A tyrosine stands at the heart of this site on a DinB family protein from a Saprospiraceae bacterium, touching both the second helix and the tail of a 75-residue minibinder. All structures and outcomes here come from computer prediction, and real binding may differ.

Target: MEKEIRRPLQHETAAYYTLYIDQVEGSNYMRTLKSNLKSTVEFLQQLSDEEWNSRYAPEKWSIKEVVLHMVDSERIFAYRALRIARNDITPLAGFDQDAYVPHSNASDRSGASLIDEYQMVRHATLAMFQNFTDEMMTRMGTASDNPFSTLALAFIIAGHENHHISILKDRYLAKS

Starting binder: MTEEELIEKHIAIAADVLELYRQEPPSDEIAQRIVANLERYLASLDRHLAAARARREAGLPPGDMDDLLRAIQDR

Structure prediction before any mutation:
Amino acid sequence: MEKEIRRPLQHETAAYYTLYIDQVEGSNYMRTLKSNLKSTVEFLQQLSDEEWNSRYAPEKWSIKEVVLHMVDSERIFAYRALRIARNDITPLAGFDQDAYVPHSNASDRSGASLIDEYQMVRHATLAMFQNFTDEMMTRMGTASDNPFSTLALAFIIAGHENHHISILKDRYLAKS
Amino acid sequence: MTEEELIEKHIAIAADVLELYRQEPPSDEIAQRIVANLERYLASLDRHLAAARARREAGLPPGDMDDLLRAIQDR
């Protein structure tokens, strides 16, 4: 039998993170994560150097910065998922996701370098979730004074990516 | 979805979750911090909704949705 496929319940995450979970269609987070890997790589590979460095307004992140933010966030959400799946009930620290970008060297990175890291991180995420049991997926923990199940974090990774890819397509690459 | 509609949706979600805690108040420190954080989040949403309504009533353009989402993000 395949692992039970369902959406996280309201108590399995904080109210804020429903904005990302709602970006995920259906219940099959593994299929979404795999499909996103393919489509996101194809999308990013088509960007020109000018597009990679572009911002839709002077104070907004460049596409390079958005992509690195997505990768950084996936690492943190996957770390939380790992600890929670291991039944580690230690309250985990939060992080200021927006503060990571100005302390990075994203502008010095090539698009190819960012795509490579995105792929490697997603493959690690897939391997981890693929091997969690149904019980591990239901386990609950705490990060940044918010509740999380392992399952909710899988949806948050997928939805956070869907959110940012939508912004890249709609704000950075659309004609105004 | 408008800026106000998004904020109102999140207020409804936060209020529903908070009501569950009000029905069974937690006694442990971790759960109490979760409730306190949820209360702060709800207060922040109320402020953002009031500001969005004031902009609309003044005929001003709605705020940038990306800016809103980052401003209400839990730290």

That tyrosine is the target's Y16. Each round mutates the baseline, the best binder so far, and is judged against it.

Q: What does N37L do in the binder's second helix?

A: It is predicted to impair binding severely. N37 rests on the target's D145 and hydrogen-bonds to its backbone and to N146. With leucine, the model finds no reliable placement for the binder. A purely nonpolar side chain probably suits this polar loop poorly.

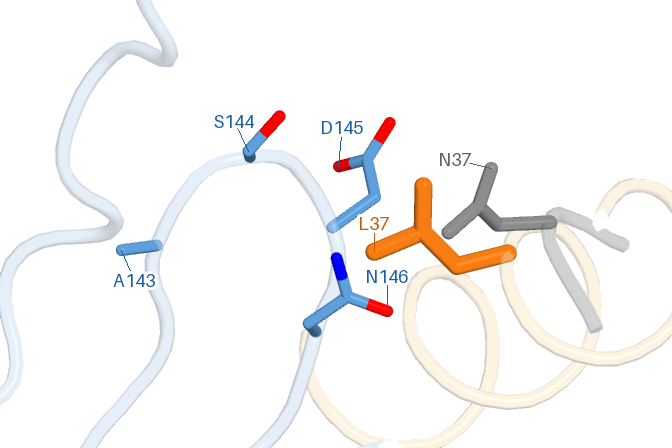
N37L laid onto the baseline pose near target D145 and N146, with the old side chain gray, the new one orange and target residues blue. Here and below, any dashes link polar atoms that lie close in one sampled model; a bond that most other predictions lack is treated as absent in the text.

Q: What about I13S+R70D, in the first and third helices?

A: The pair is less likely to bind, by the model. Serine trades isoleucine's packing on target A15 and T18 for hydrogen bonds to Q10. Aspartate gives up arginine's contact with target W61, and the binder's D64 and D67 lose their salt bridges to K60. Either mutation could be responsible.

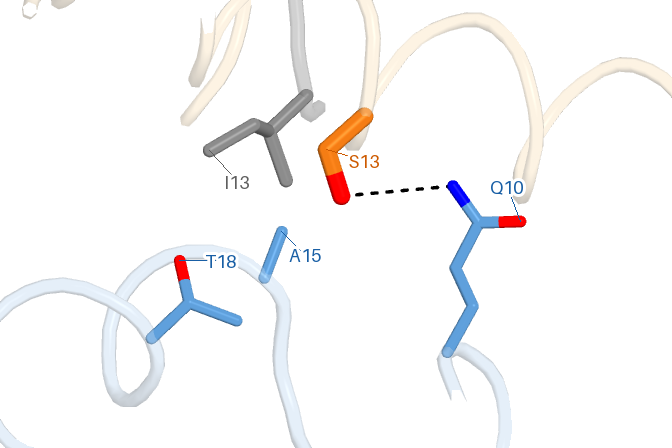
I13S with target Q10, A15 and T18.

Q: R75E reverses the charge of the last residue. What follows?

A: Predicted binding improves. Arginine pairs with the target's D96 and bonds through its backbone to S144. Glutamate instead forms a salt bridge with target R80, packs against Y17 and F95, and hydrogen-bonds to Y17 and the F95 backbone. An acid seems well matched to this mix of positive charge and hydrogen-bond donors. R75E joins the baseline.

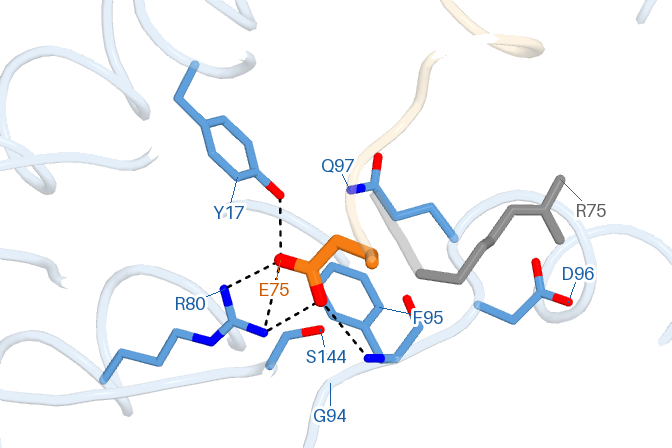
R75E with target Y17, R80, F95, D96 and S144.

Q: How does D74L fare, one position earlier?

A: The model expects it to impair binding. Leucine keeps aspartate's packing on target Y16 but loses the side-chain and backbone hydrogen bonds to N146, and the binder's L69 loses its backbone bond to Y16. The contacts cannot tell us whether lost bonds or leucine's bulk matter more.

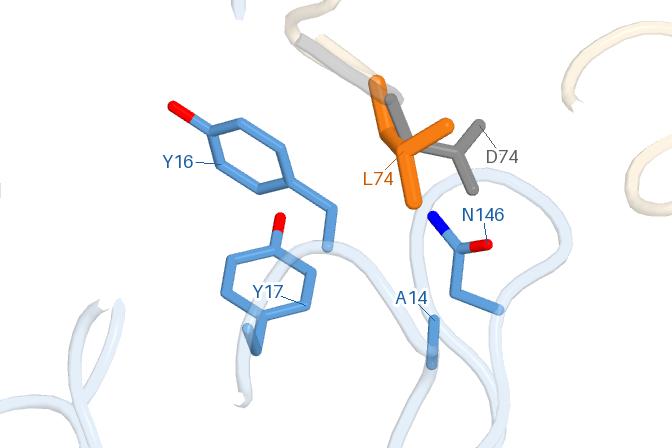
D74L with target Y16, Y17 and N146.

Q: And A14K+D67L, in the first and third helices?

A: This variant is far less likely to bind, by the model. In the baseline, A14 only grazes target A15, while D67 forms a salt bridge with target K60. The variant has no dependable pose, so crowding by lysine and loss of the charge pair are both only guesses.

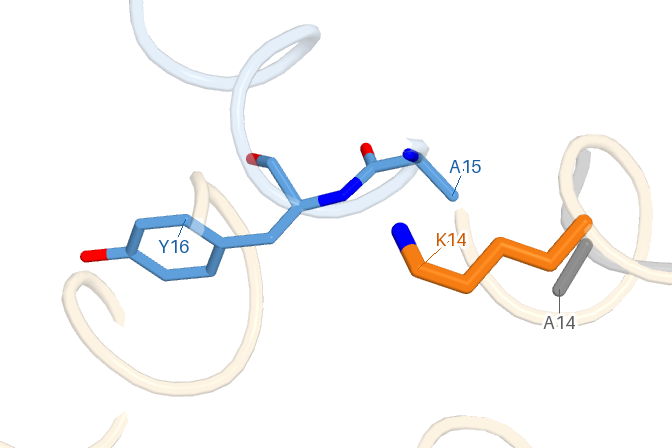
A14K laid onto the baseline pose near target A15 and Y16.

Q: What comes of placing two methionines, L38M+E75M?

A: Binding is predicted to suffer. L38, in the second helix, hardly reaches target A15, and M38 finds no lasting partner. M75 packs on target F77, F95 and Q97 and makes backbone hydrogen bonds, but cannot form the salt bridge to R80. That loss is a plausible cause, though it is not isolated.

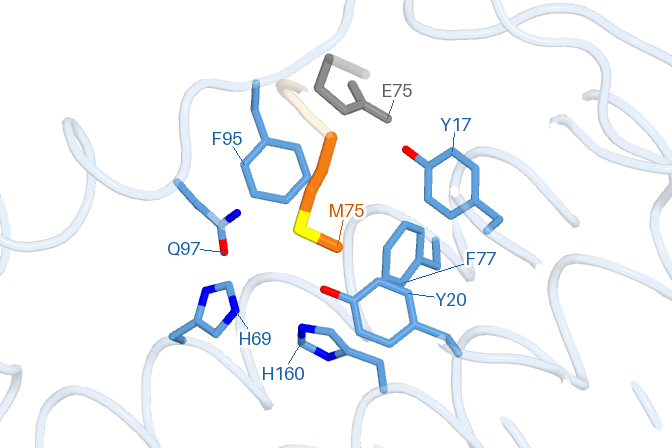
E75M with target Y17, F77, F95 and Q97.

Q: What happens with L69W+R70D, neighbors in the third helix?

A: Together they are predicted to impair binding greatly. L69 touches target L19 and bonds to Y16 through its backbone. Tryptophan loses that bond but reaches the target's Y20 and H163 as well as L19. D70 leaves target W61 and sits near the like-charged D98, while the binder's D74 lets go of Y16 and N146. Repulsion may outweigh the ring's added contacts.

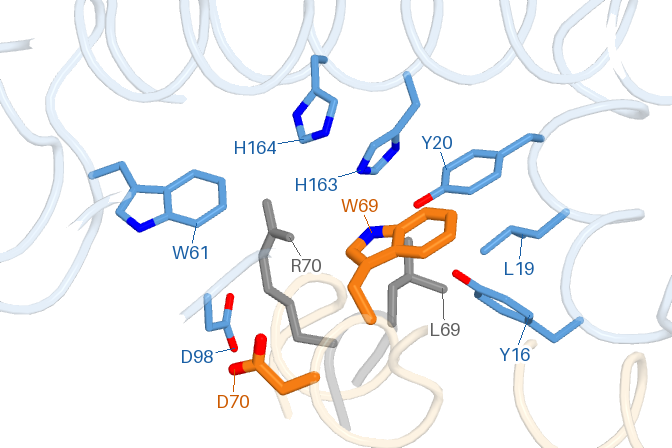
L69W+R70D with target L19, Y20, W61, D98 and H163.

Q: What does L20Y do in the first helix?

A: It makes the design more likely to bind, by the model. Leucine has no persistent target contact, whereas tyrosine packs on and hydrogen-bonds to the target's H11. The binder's Y21 also gains contacts with the H11 backbone and P147, although I30 leaves P91 and T142. A long ring with a hydroxyl apparently suits the histidine. L20Y is carried forward.

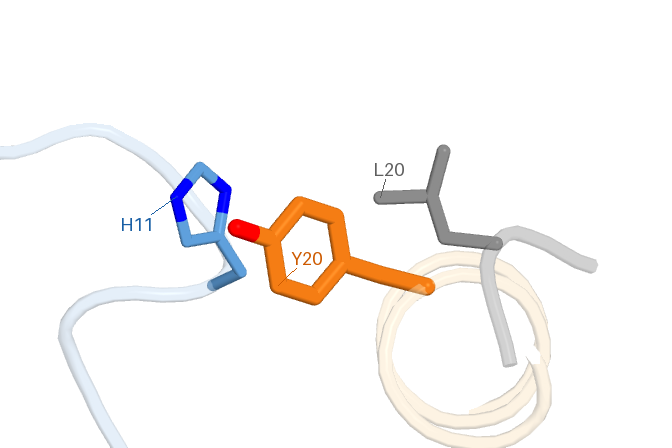
L20Y with target H11.

Q: How does the tail respond to D74P?

A: Predicted binding is essentially unchanged, and the baseline stays. Proline gives up the hydrogen bond to target N146 and packs on Y16 and Y17. That bond therefore looks dispensable, and its loss alone is unlikely to explain D74L. Proline's compact ring may compensate where leucine does not.

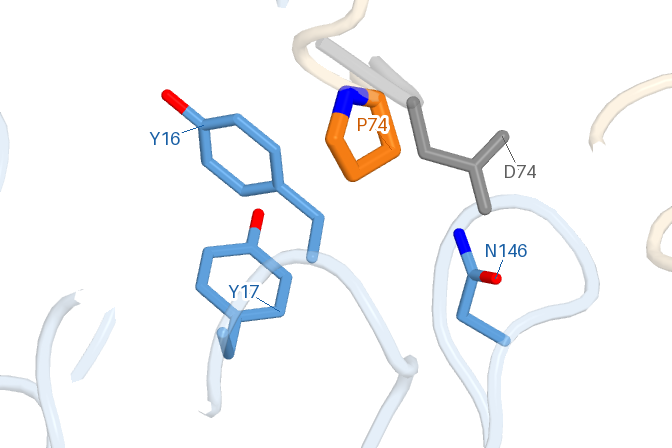
D74P with target Y16, Y17 and N146.

Q: What about D66E+Q73R, in the third helix and the tail?

A: The pair is predicted to improve binding. D66 bonds to target Y56 and R171, while the longer E66 hydrogen-bonds to H163 and packs on I167. The binder's D64 picks up Y56. R73 keeps glutamine's packing on target Y16 and extends to Q97 and the F95 backbone, hydrogen-bonding to both. Extra reach may help at either position, but the credit cannot be divided. Both enter the baseline.

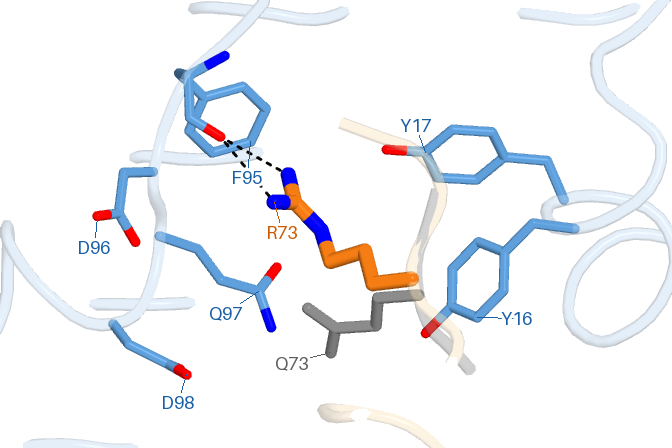
Q73R with target Y16, F95 and Q97.

Q: Does I13L, a swap between isomers, matter?

A: The model sees no real change in binding. Leucine keeps target T18 and exchanges A15 for Q10, while the binder's V17 loses touch with H11. Either branched hydrophobic side chain seems to fit, and the baseline retains isoleucine.

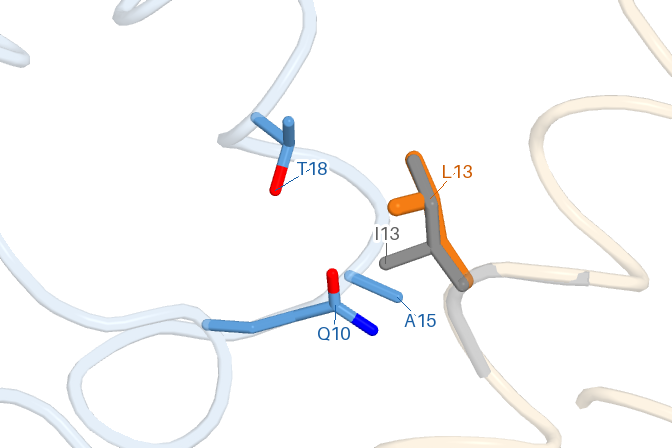
I13L with target Q10, A15 and T18.

Q: Back in the second helix, what does N37T do?

A: It leaves predicted binding about level and is not adopted. Threonine still rests on target D145 but lacks the hydrogen bond to N146. Set beside N37L, this suggests that being small and polar matters more here than that particular bond.

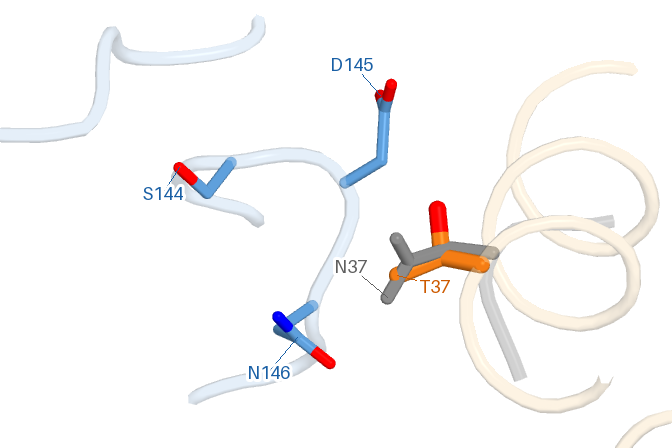
N37T with target S144, D145 and N146.

Q: What follows from I13W+Y41D, in the first and second helices?

A: Binding becomes much less likely, by the model. Tryptophan keeps target A15 and T18, adds Q10 and A14, and bonds to the backbone of Q10 and T13. D41 loses tyrosine's light touch on target A15 and Y16. The whole binder shifts, pulling its K9 off D22 and its H10 off Y16 and L19. Tryptophan's bulk or the new charge could drive the move.

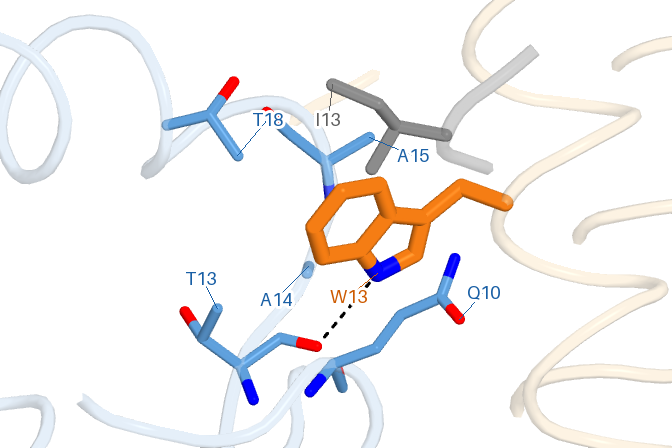
I13W with target Q10, T13, A14, A15 and T18.

Q: What does R70D do on its own?

A: A large impairment of binding is predicted. In this baseline, R70 lies on the target's W61 and forms a salt bridge with D98. Aspartate loses both and puts negative charge beside D98. The binder's E75 also loses its salt bridge to R80, so the disruption seems to spread along the tail. R70D may well have contributed to the earlier paired results.

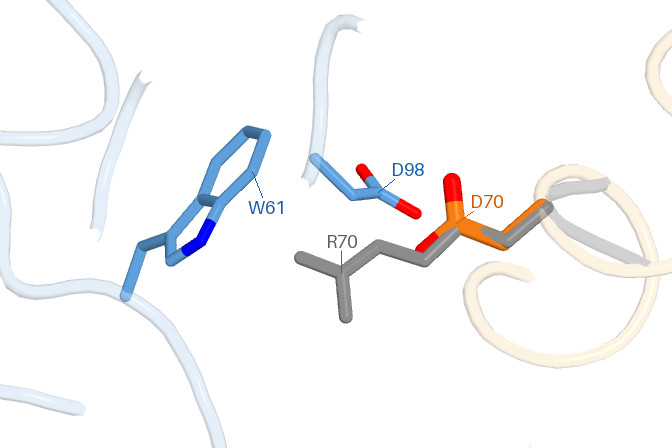
R70D with target W61 and D98.

Q: And R70N+E75R?

A: This pair, too, is far less likely to bind, by the model. Asparagine loses target W61 and D98 and merely brushes Q97. R75 returns to target D96 and S144, abandoning Y17, R80 and F95. Since this reverses a favorable mutation, both changes may contribute.

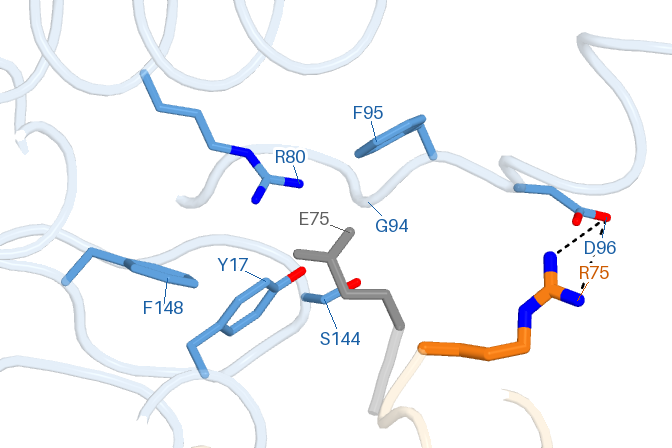
E75R with target Y17, R80, F95, D96 and S144.

Q: How does A14V+R70Q fare?

A: It is predicted to impair binding. Valine, like alanine, scarcely meets target A15. Glutamine hydrogen-bonds to and packs on target D98, but lacks arginine's charge and its contact with W61. The binder's Y20 and Y21 also lose their hydrogen bonds to H11, so the cost could arise at either end.

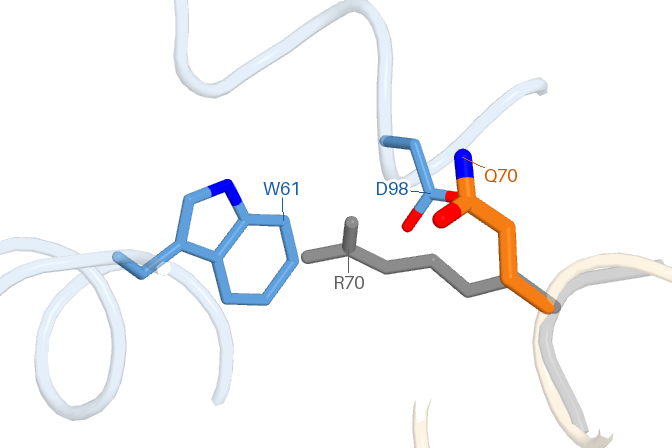
R70Q with target W61 and D98.

Q: What about I34F+N37H, a turn apart in the second helix?

A: The model rates binding as less likely. Phenylalanine keeps isoleucine's packing on target T142 and P147 and adds D145 and N146. Histidine preserves asparagine's contacts with D145 and N146. Elsewhere, the binder's R33 leaves P91 and its E75 stops packing on Y17. The rings may crowd the loop, but the contacts offer no clear explanation.

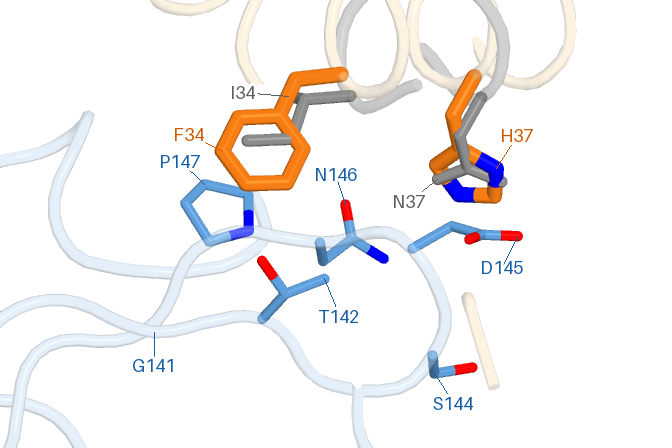
I34F+N37H with target T142, D145, N146 and P147.

The best design carries L20Y+D66E+Q73R+R75E. It is far more likely to bind than the starting design, by the model, and its interface is predicted with confidence.

Final binder: MTEEELIEKHIAIAADVLEYYRQEPPSDEIAQRIVANLERYLASLDRHLAAARARREAGLPPGDMEDLLRAIRDE

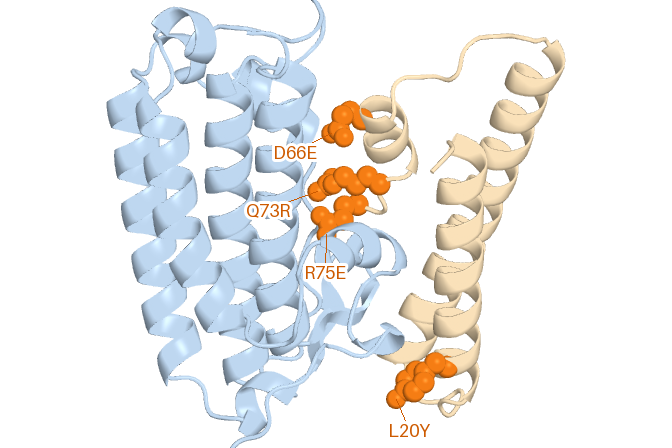
The final complex, target pale blue and binder pale orange, with side chains changed from the start as orange spheres.

For this target, the predictions favor arginine at binder position 70, against target W61 and D98, and glutamate at 75, against R80, Y17 and F95. They favor tyrosine at 20, joining Y21 at the target's H11, and, as a pair, glutamate at 66 and arginine at 73. Position 13 accepts isoleucine or leucine, 37 asparagine or threonine, and 74 aspartate or proline.

The binder's H10, L69, I72 and R73 surround the target's Y16, and I34 covers T142 and P147. Salt bridges join binder K9 to target D22, R33 to D145, and D64 and D67 to K60, though none is tested alone.

The predictions argue against an acid at 70 and leucine at 37 or 74. Large rings at 13, 34 and 69 add contacts but appear only in pairs predicted to bind less well, so they call for caution.